An arginine at the end of a helical stretch marked one edge of the site on Csm2, a CRISPR system Cms protein from Campylobacterales. The starting design was a 64-residue minibinder with two helices joined by a loop.

Target sequence: MKNFDPDFKNTKKLANLFGEEAKRVANLLNDGGFRPDISTTQFRQFYEKILELNDKAQGLNKEEFDVKILPFVKLLNSKVQYSFSRRNCKENFVDMMKKSIDKVESGIELQNFKYFLEAIIGYMPKK

Starting binder: MSKEEKKELMREYLREVEEYLREEHPELYDPEASSEPLSEEERKALLENLEEAKEIVRRYFRRQ

Predicted complex (target, then binder):
Amino acid sequence: MKNFDPDFKNTKKLANLFGEEAKRVANLLNDGGFRPDISTTQFRQFYEKILELNDKAQGLNKEEFDVKILPFVKLLNSKVQYSFSRRNCKENFVDMMKKSIDKVESGIELQNFKYFLEAIIGYMPKK
Amino acid sequence: MSKEEKKELMREYLREVEEYLREEHPELYDPEASSEPLSEEERKALLENLEEAKEIVRRYFRRQ
Repeated sequence: MKNFDPDFKNTKKLANLFGEEAKRVANLLNDGGFRPDISTTQFRQFYEKILELNDKAQGLNKEEFDVKILPFVKLLNSKVQYSFSRRNCKENFVDMMKKSIDKVESGIELQNFKYFLEAIIGYMPKK
Repeated sequence: MSKEEKKELMREYLREVEEYLREEHPELYDPEASSEPLSEEERKALLENLEEAKEIVRRYFRRQ
């Protein structure tokens, strides 16, 4: 996924991240509607995992986040790689998720990653 | 917290990380848990990701 480098911490970049960048990513993942990188159903399953982790992260200080939440955010890469090897997603989704997960090191970044995924869903084709 | 208490707490968090992966990928422990068994590449990737997650926990406790 060319030029994808999310910043979940810099508040000056969030409007573009949740707007034009999320729209661009949704379009790349949907491949113009012909051969999507991932189904909307499968994408929502990954979103639900991030939502659950974000809910558990609420009220935790930095130390608690680092040991109770962050390992499981990183472990989501296992589910992404497994989904790819089983042909449930393609390279653009894998790259987007890996780069995004690599950028999450704090509760704020996790929350903004969750909002980014929500924005992408909002730009995806409706059923 | 004593050194022994810290070590036991670390083991608890490491067990939680491993249990999570076991629940998400039961085929690591039971080849019959999935209709398509893990390839060697899939197994290696899952175990590498597990060790990366465990290293986050270990790094935290090394700093304490």

That arginine, target R86, met the binder's loop, while the binder's helices lay across target V67, P71, F72 and L75. All structures and binding changes came from a model's assessment of each predicted interface, and none was measured. Each variant made two replacements in the baseline, the best binder up to that point, and only improvements were carried forward.

## Variant 1

E36G with L38E was predicted to be very harmful. In the loop, E36 had formed salt bridges with target R86 and R87, whereas glycine held no lasting contact. E38 reached target R87 but gave up leucine's packing against target Y82, apparently a poor exchange.

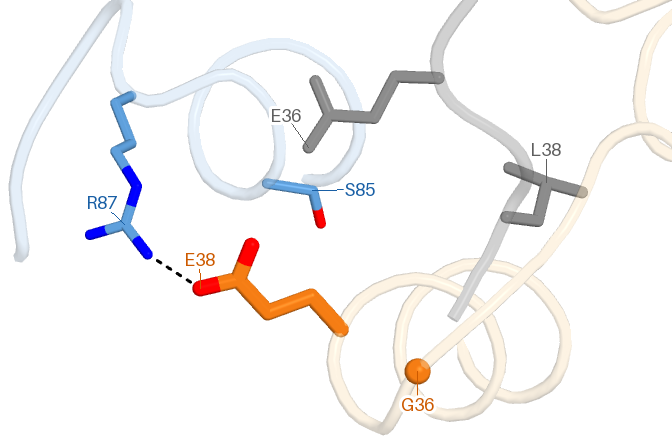
E36G and L38E near target S85 and R87, with the old binder laid onto the new pose, old side chains gray, new ones orange and target residues blue. Here and below, any dashes link polar atoms that lie close in one sampled model; a bond that most other predictions lack is treated as absent in the text.

## Variant 2

Y13D and E36D made binding less likely, by the model. On helix 1, position 13 traded packing against target V67 and K68 for a salt bridge to K68. D36 still paired with target R86 but lost R87, perhaps because aspartate is shorter.

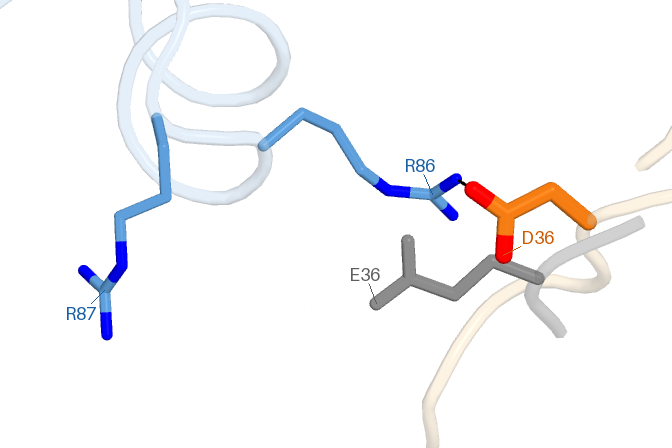
E36D beside target R86 and R87.

## Variant 3

E42D with I56V, both on helix 2, was predicted to be helpful and became the baseline. D42 kept a hydrogen bond to target S85 but lost the salt bridge to R86. V56 retained target L70, P71 and K74, while binder V17 gained target P71 and L75. Smaller side chains may have let the helices settle closer, though neither replacement was tested alone.

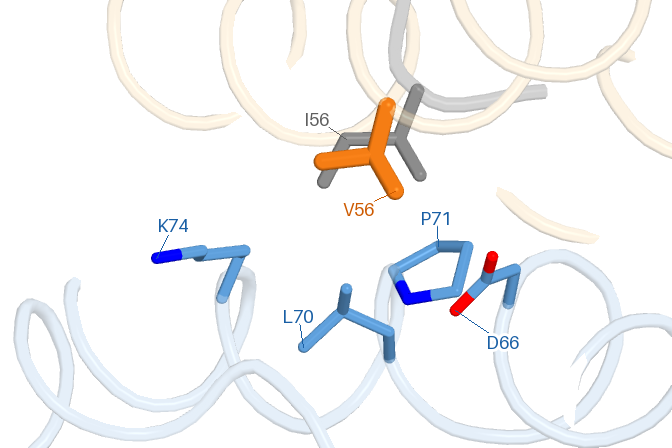
I56V among target D66, L70, P71 and K74.

## Variant 4

With Y20E and A53M, the design was far less likely to bind, by the model, and had no reliable pose. Y20 on helix 1 had covered target F72 and L75, and A53 on helix 2 had met P71 and L75. Charge on this hydrophobic patch, crowding by methionine, or both could have been responsible.

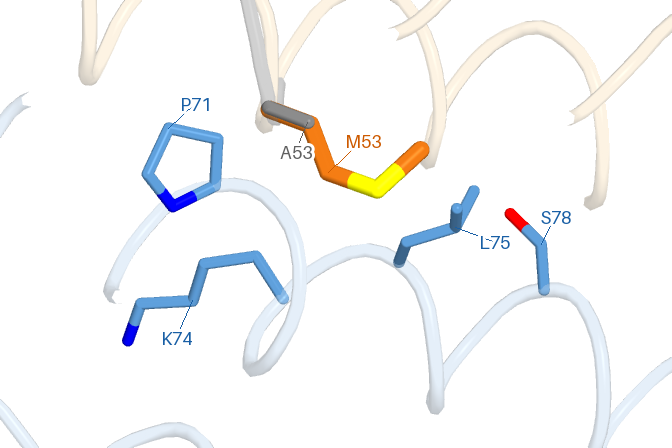
A53M with target P71, K74, L75 and S78.

## Variant 5

L21P plus L50F was predicted to be very harmful. Both leucines had only grazed the target. F50 gained packing against target L75 and S78, but P21 made no stable contact and may have distorted helix 1, since proline lacks a backbone hydrogen-bond donor.

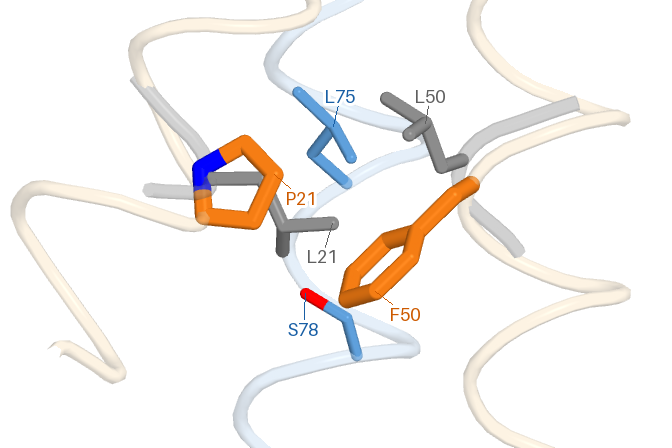
L50F and L21P near target L75 and S78.

## Variant 6

The model rated E16D with V56E much less likely to bind, and could not place it confidently. E16 on helix 1 had merely brushed target F72, so the likelier cause was putting a charge where V56 had rested against nonpolar target L70 and P71.

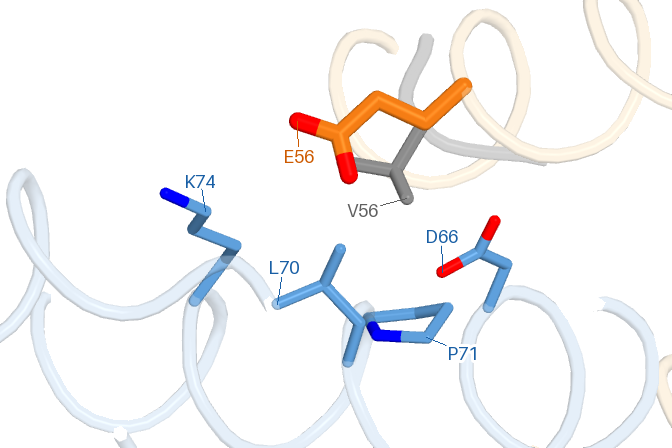
V56E with target D66, L70, P71 and K74.

## Variant 7

N49D and V56L were predicted to be strongly harmful together. On helix 2, D49 gained a hydrogen bond to the target S78 backbone but lost packing against N77. L56 lost target K74, and binder V17 lost target P71 and L75. Leucine's different branching may have shifted how the helices sat.

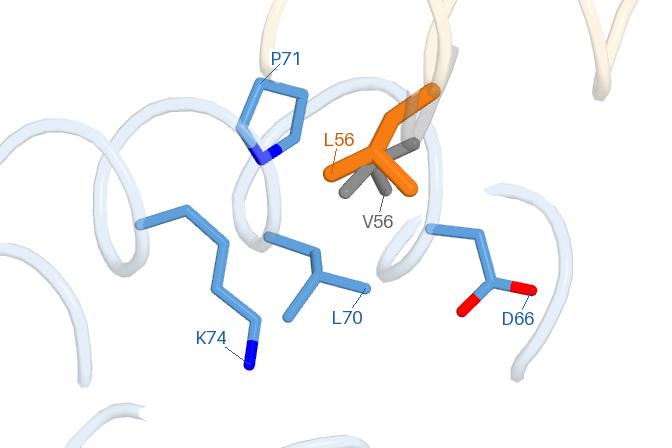
V56L beside target D66, L70, P71 and K74.

## Variant 8

E24Q with Y60W made binding far less likely, by the model. Neutral Q24 on helix 1 lost the salt bridge to target K49. W60, late in helix 2, touched target E63, D66 and V67 just as tyrosine had, so the contacts revealed no cost of the larger ring.

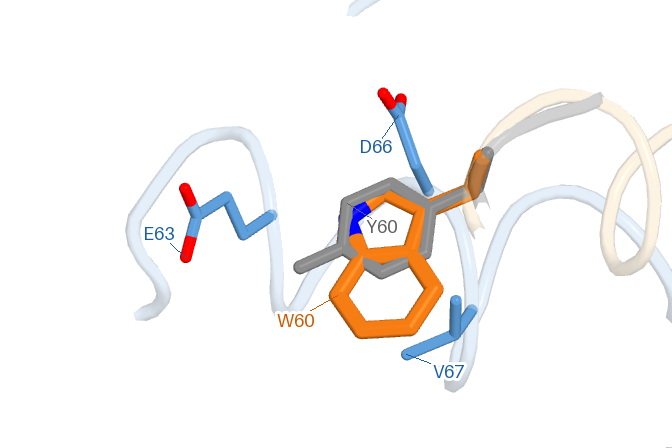
Y60W against target E63, D66 and V67.

## Variant 9

Pairing E36Q with L50F was predicted to be very harmful, leaving the pose uncertain. Glutamine lacked the charge that E36 had offered target R86 and R87, while phenylalanine added bulk near target L75. Either could have contributed.

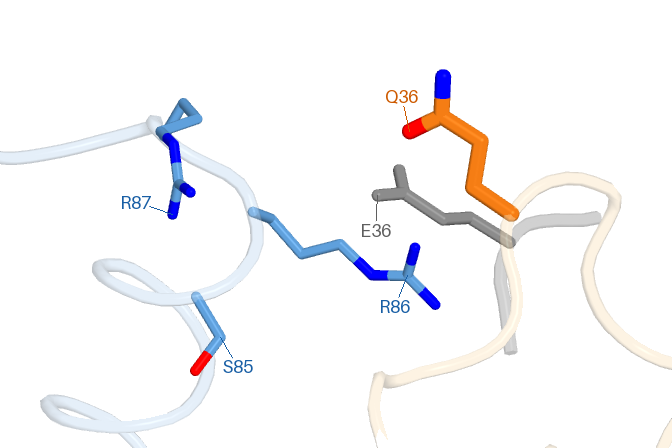
E36Q with target S85, R86 and R87.

## Variant 10

E24L and E27L left the design much less likely to bind, by the model. E24 had paired with target K49, and loop residue E27 had hydrogen-bonded to target Y82 and paired with R86. The leucines, incapable of such bonds, only skimmed the surface.

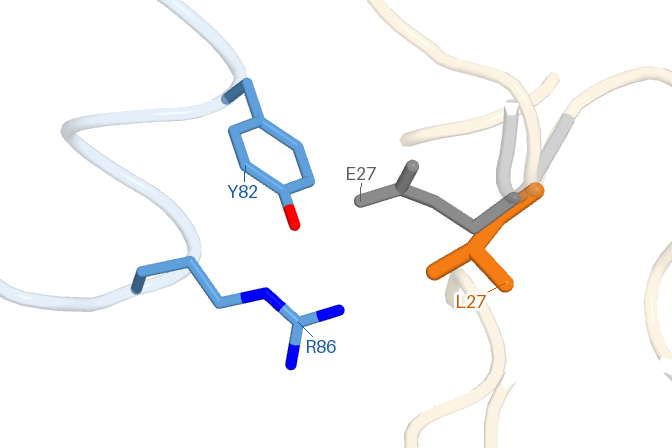
E27L near target Y82 and R86.

## Variant 11

H25Y with L46I was predicted to be very helpful and became the baseline. In the loop, H25 had touched target S78 and Y82; tyrosine kept Y82 and added packing and a hydrogen bond with K79. On helix 2, I46 extended leucine's contact with target S78 to Q81 and Y82. Binder E24 switched its salt bridge from target K49 to K79. Together, the replacements seemed to enclose target Y82 more fully.

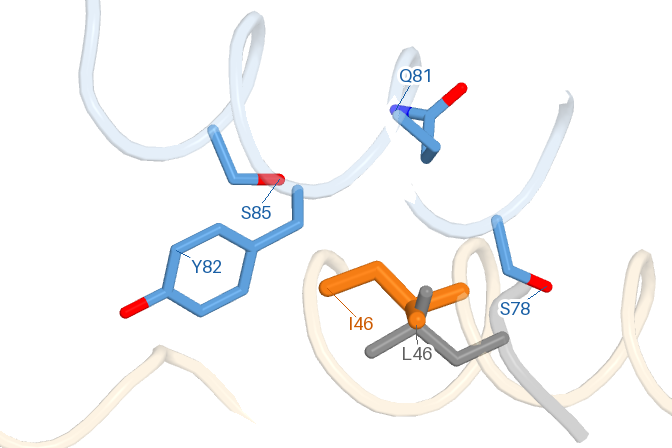
L46I among target S78, Q81, Y82 and S85.

## Variant 12

E36I plus L50A was predicted to be very harmful. Both positions kept their backbone hydrogen bonds, to target R86 and S78 respectively. Alanine, however, lost leucine's packing against target L75, and binder V17 lost target F72, suggesting a looser hydrophobic center.

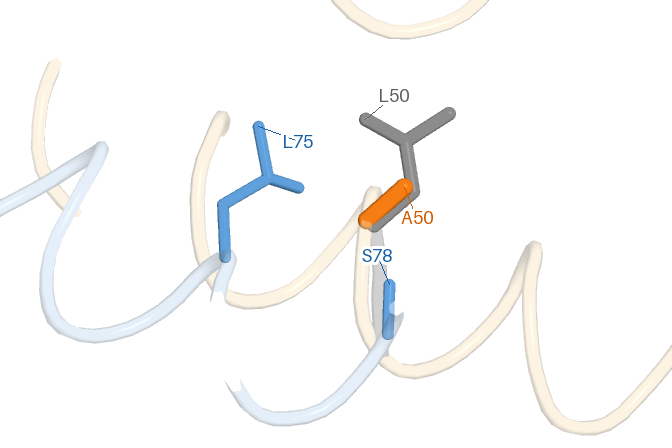
L50A near target L75 and S78.

## Variant 13

By the model, E24R with I46V was far less likely to bind, and no dependable pose emerged. Arginine may have repelled target K79, glutamate's former partner. Valine also offered less surface where I46 had met target S78, Q81 and Y82.

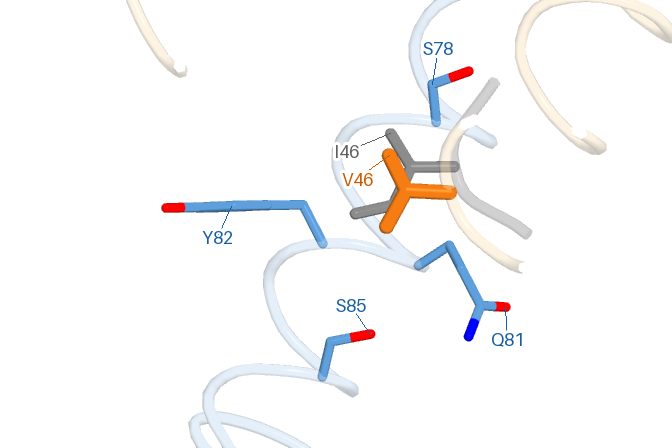
I46V with target S78, Q81, Y82 and S85.

## Variant 14

E24R with Y60K was predicted to be strongly harmful, and its placement was unresolved. Besides reversing the charge facing target K79, it removed the ring that had rested on target E63 and V67. The two effects could not be separated.

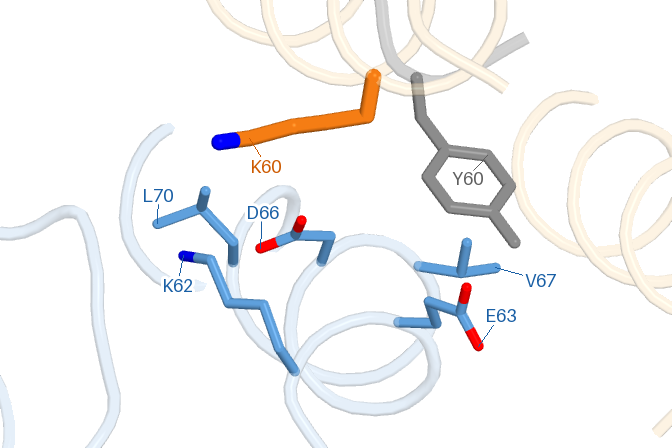
Y60K with target K62, E63, D66, V67 and L70.

## Variant 15

V17L and Y25K made binding much less likely, by the model. On helix 1, L17 kept target F72 but exchanged L75 for P71. K25 still touched target Y82 but lost both contacts with K79, plausibly because the two lysines repelled each other.

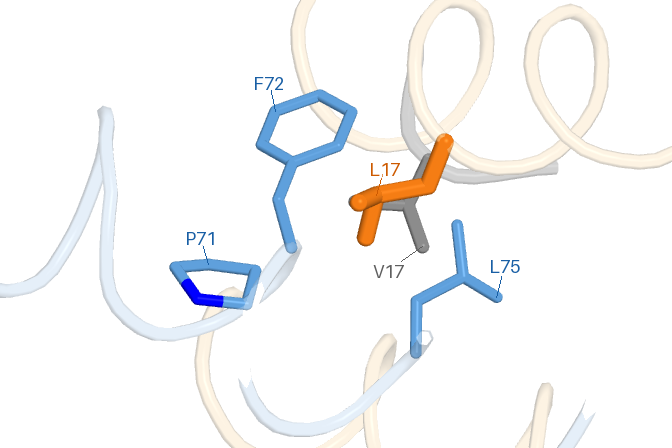
V17L beside target P71, F72 and L75.

## Variant 16

E36W with Y60N was predicted to be harmful. W36 preserved the backbone hydrogen bond to target R86. N60 kept target V67 and touched D66 in place of E63, probably covering that surface less well than an aromatic ring.

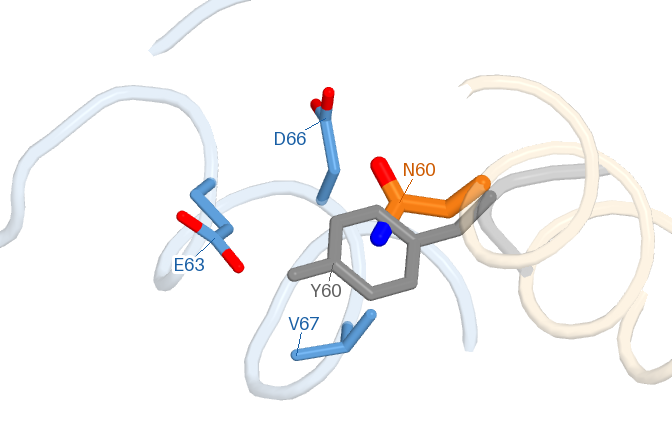
Y60N near target E63, D66 and V67.

## Variant 17

The model found E16N with Y25D less likely to bind. Position 16 still only grazed target F72. D25 formed a salt bridge with target K79, which apparently did not make up for tyrosine's packing against K79 and Y82.

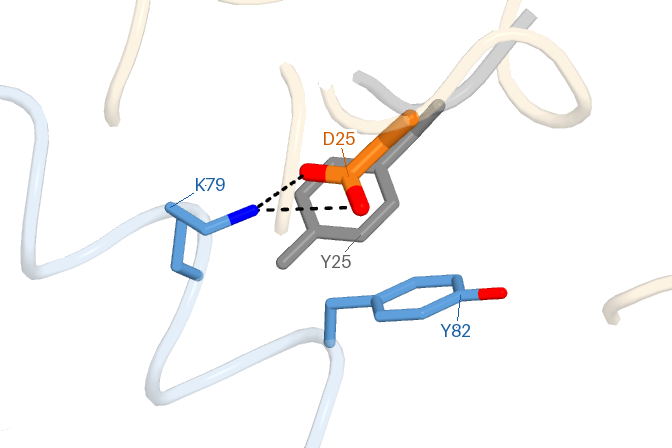
Y25D beside target K79 and Y82.

## Variant 18

A33L with N49G was predicted to be helpful and became the baseline. Loop position 33 had no persistent target contact before or after. Glycine gave up asparagine's packing against target N77 and S78, while binder E52 gained a hydrogen bond to target N77 and binder R59 a salt bridge to target E105. Removing the side chain may have let helix 2 reseat, although A33L could also have contributed.

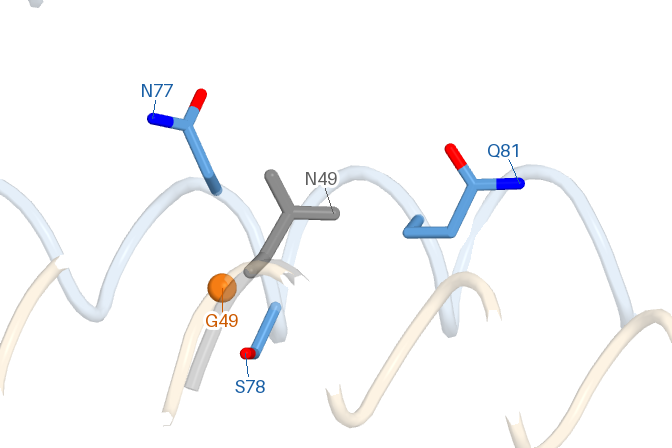
N49G near target N77, S78 and Q81.

## Variant 19

L50R and V56K were predicted to be very harmful together. R50 scarcely reached target L75, which leucine had packed against, and K56 kept target K74 but lost L70 and P71. Long, charged side chains seemed ill suited to this nonpolar surface.

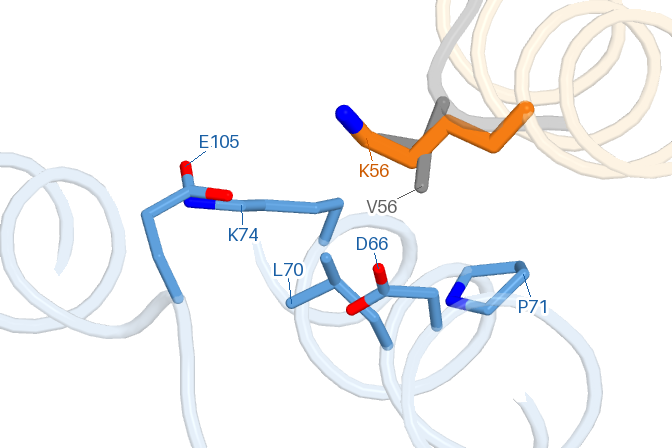
V56K with target D66, L70, P71, K74 and E105.

## The resulting design

Variant 18 was the best overall, predicted to be far more likely to bind than the start. It carried H25Y, A33L, E42D, L46I, N49G and I56V.

Final binder: MSKEEKKELMREYLREVEEYLREEYPELYDPELSSEPLSEEDRKAILEGLEEAKEVVRRYFRRQ

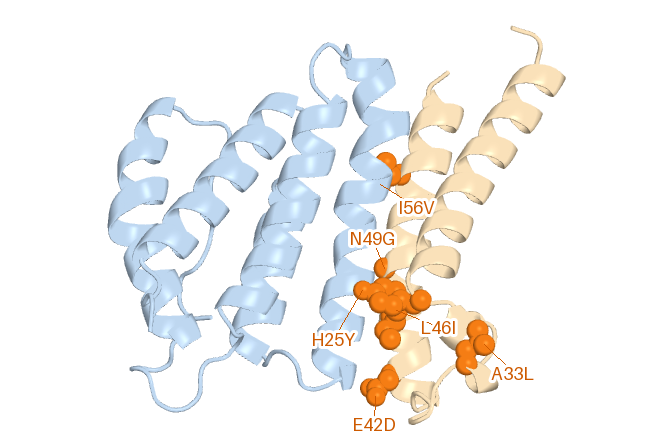
The whole final complex, with the target pale blue, the binder pale orange and side chains that differ from the start as orange spheres.

## What the target wanted

Because replacements came in pairs, preferences at single positions remained inferences. The predictions favored closely fitted nonpolar side chains over target L70, P71, F72 and L75, supplied by binder V17, Y20, L21, L50, A53 and V56. Binder Y13 and Y60 covered target V67 nearby.

Around target S78 to Y82, they favored tyrosine at binder position 25 and isoleucine at 46, with room for glycine at 49. Acidic residues suited the basic edge, with binder E24 facing target K79, and binder E27 and E36 facing target R86. Binder D42 supplied a hydrogen bond to target S85.

The predictions disfavored variants that put charge at binder positions 20, 50 or 56, removed the rings at 13, 25 or 60, stripped the acids from 24, 27 or 36, or placed proline in helix 1. Even leucine for valine at 17 or 56 appeared only in much poorer variants, suggesting that shape mattered along with hydrophobicity.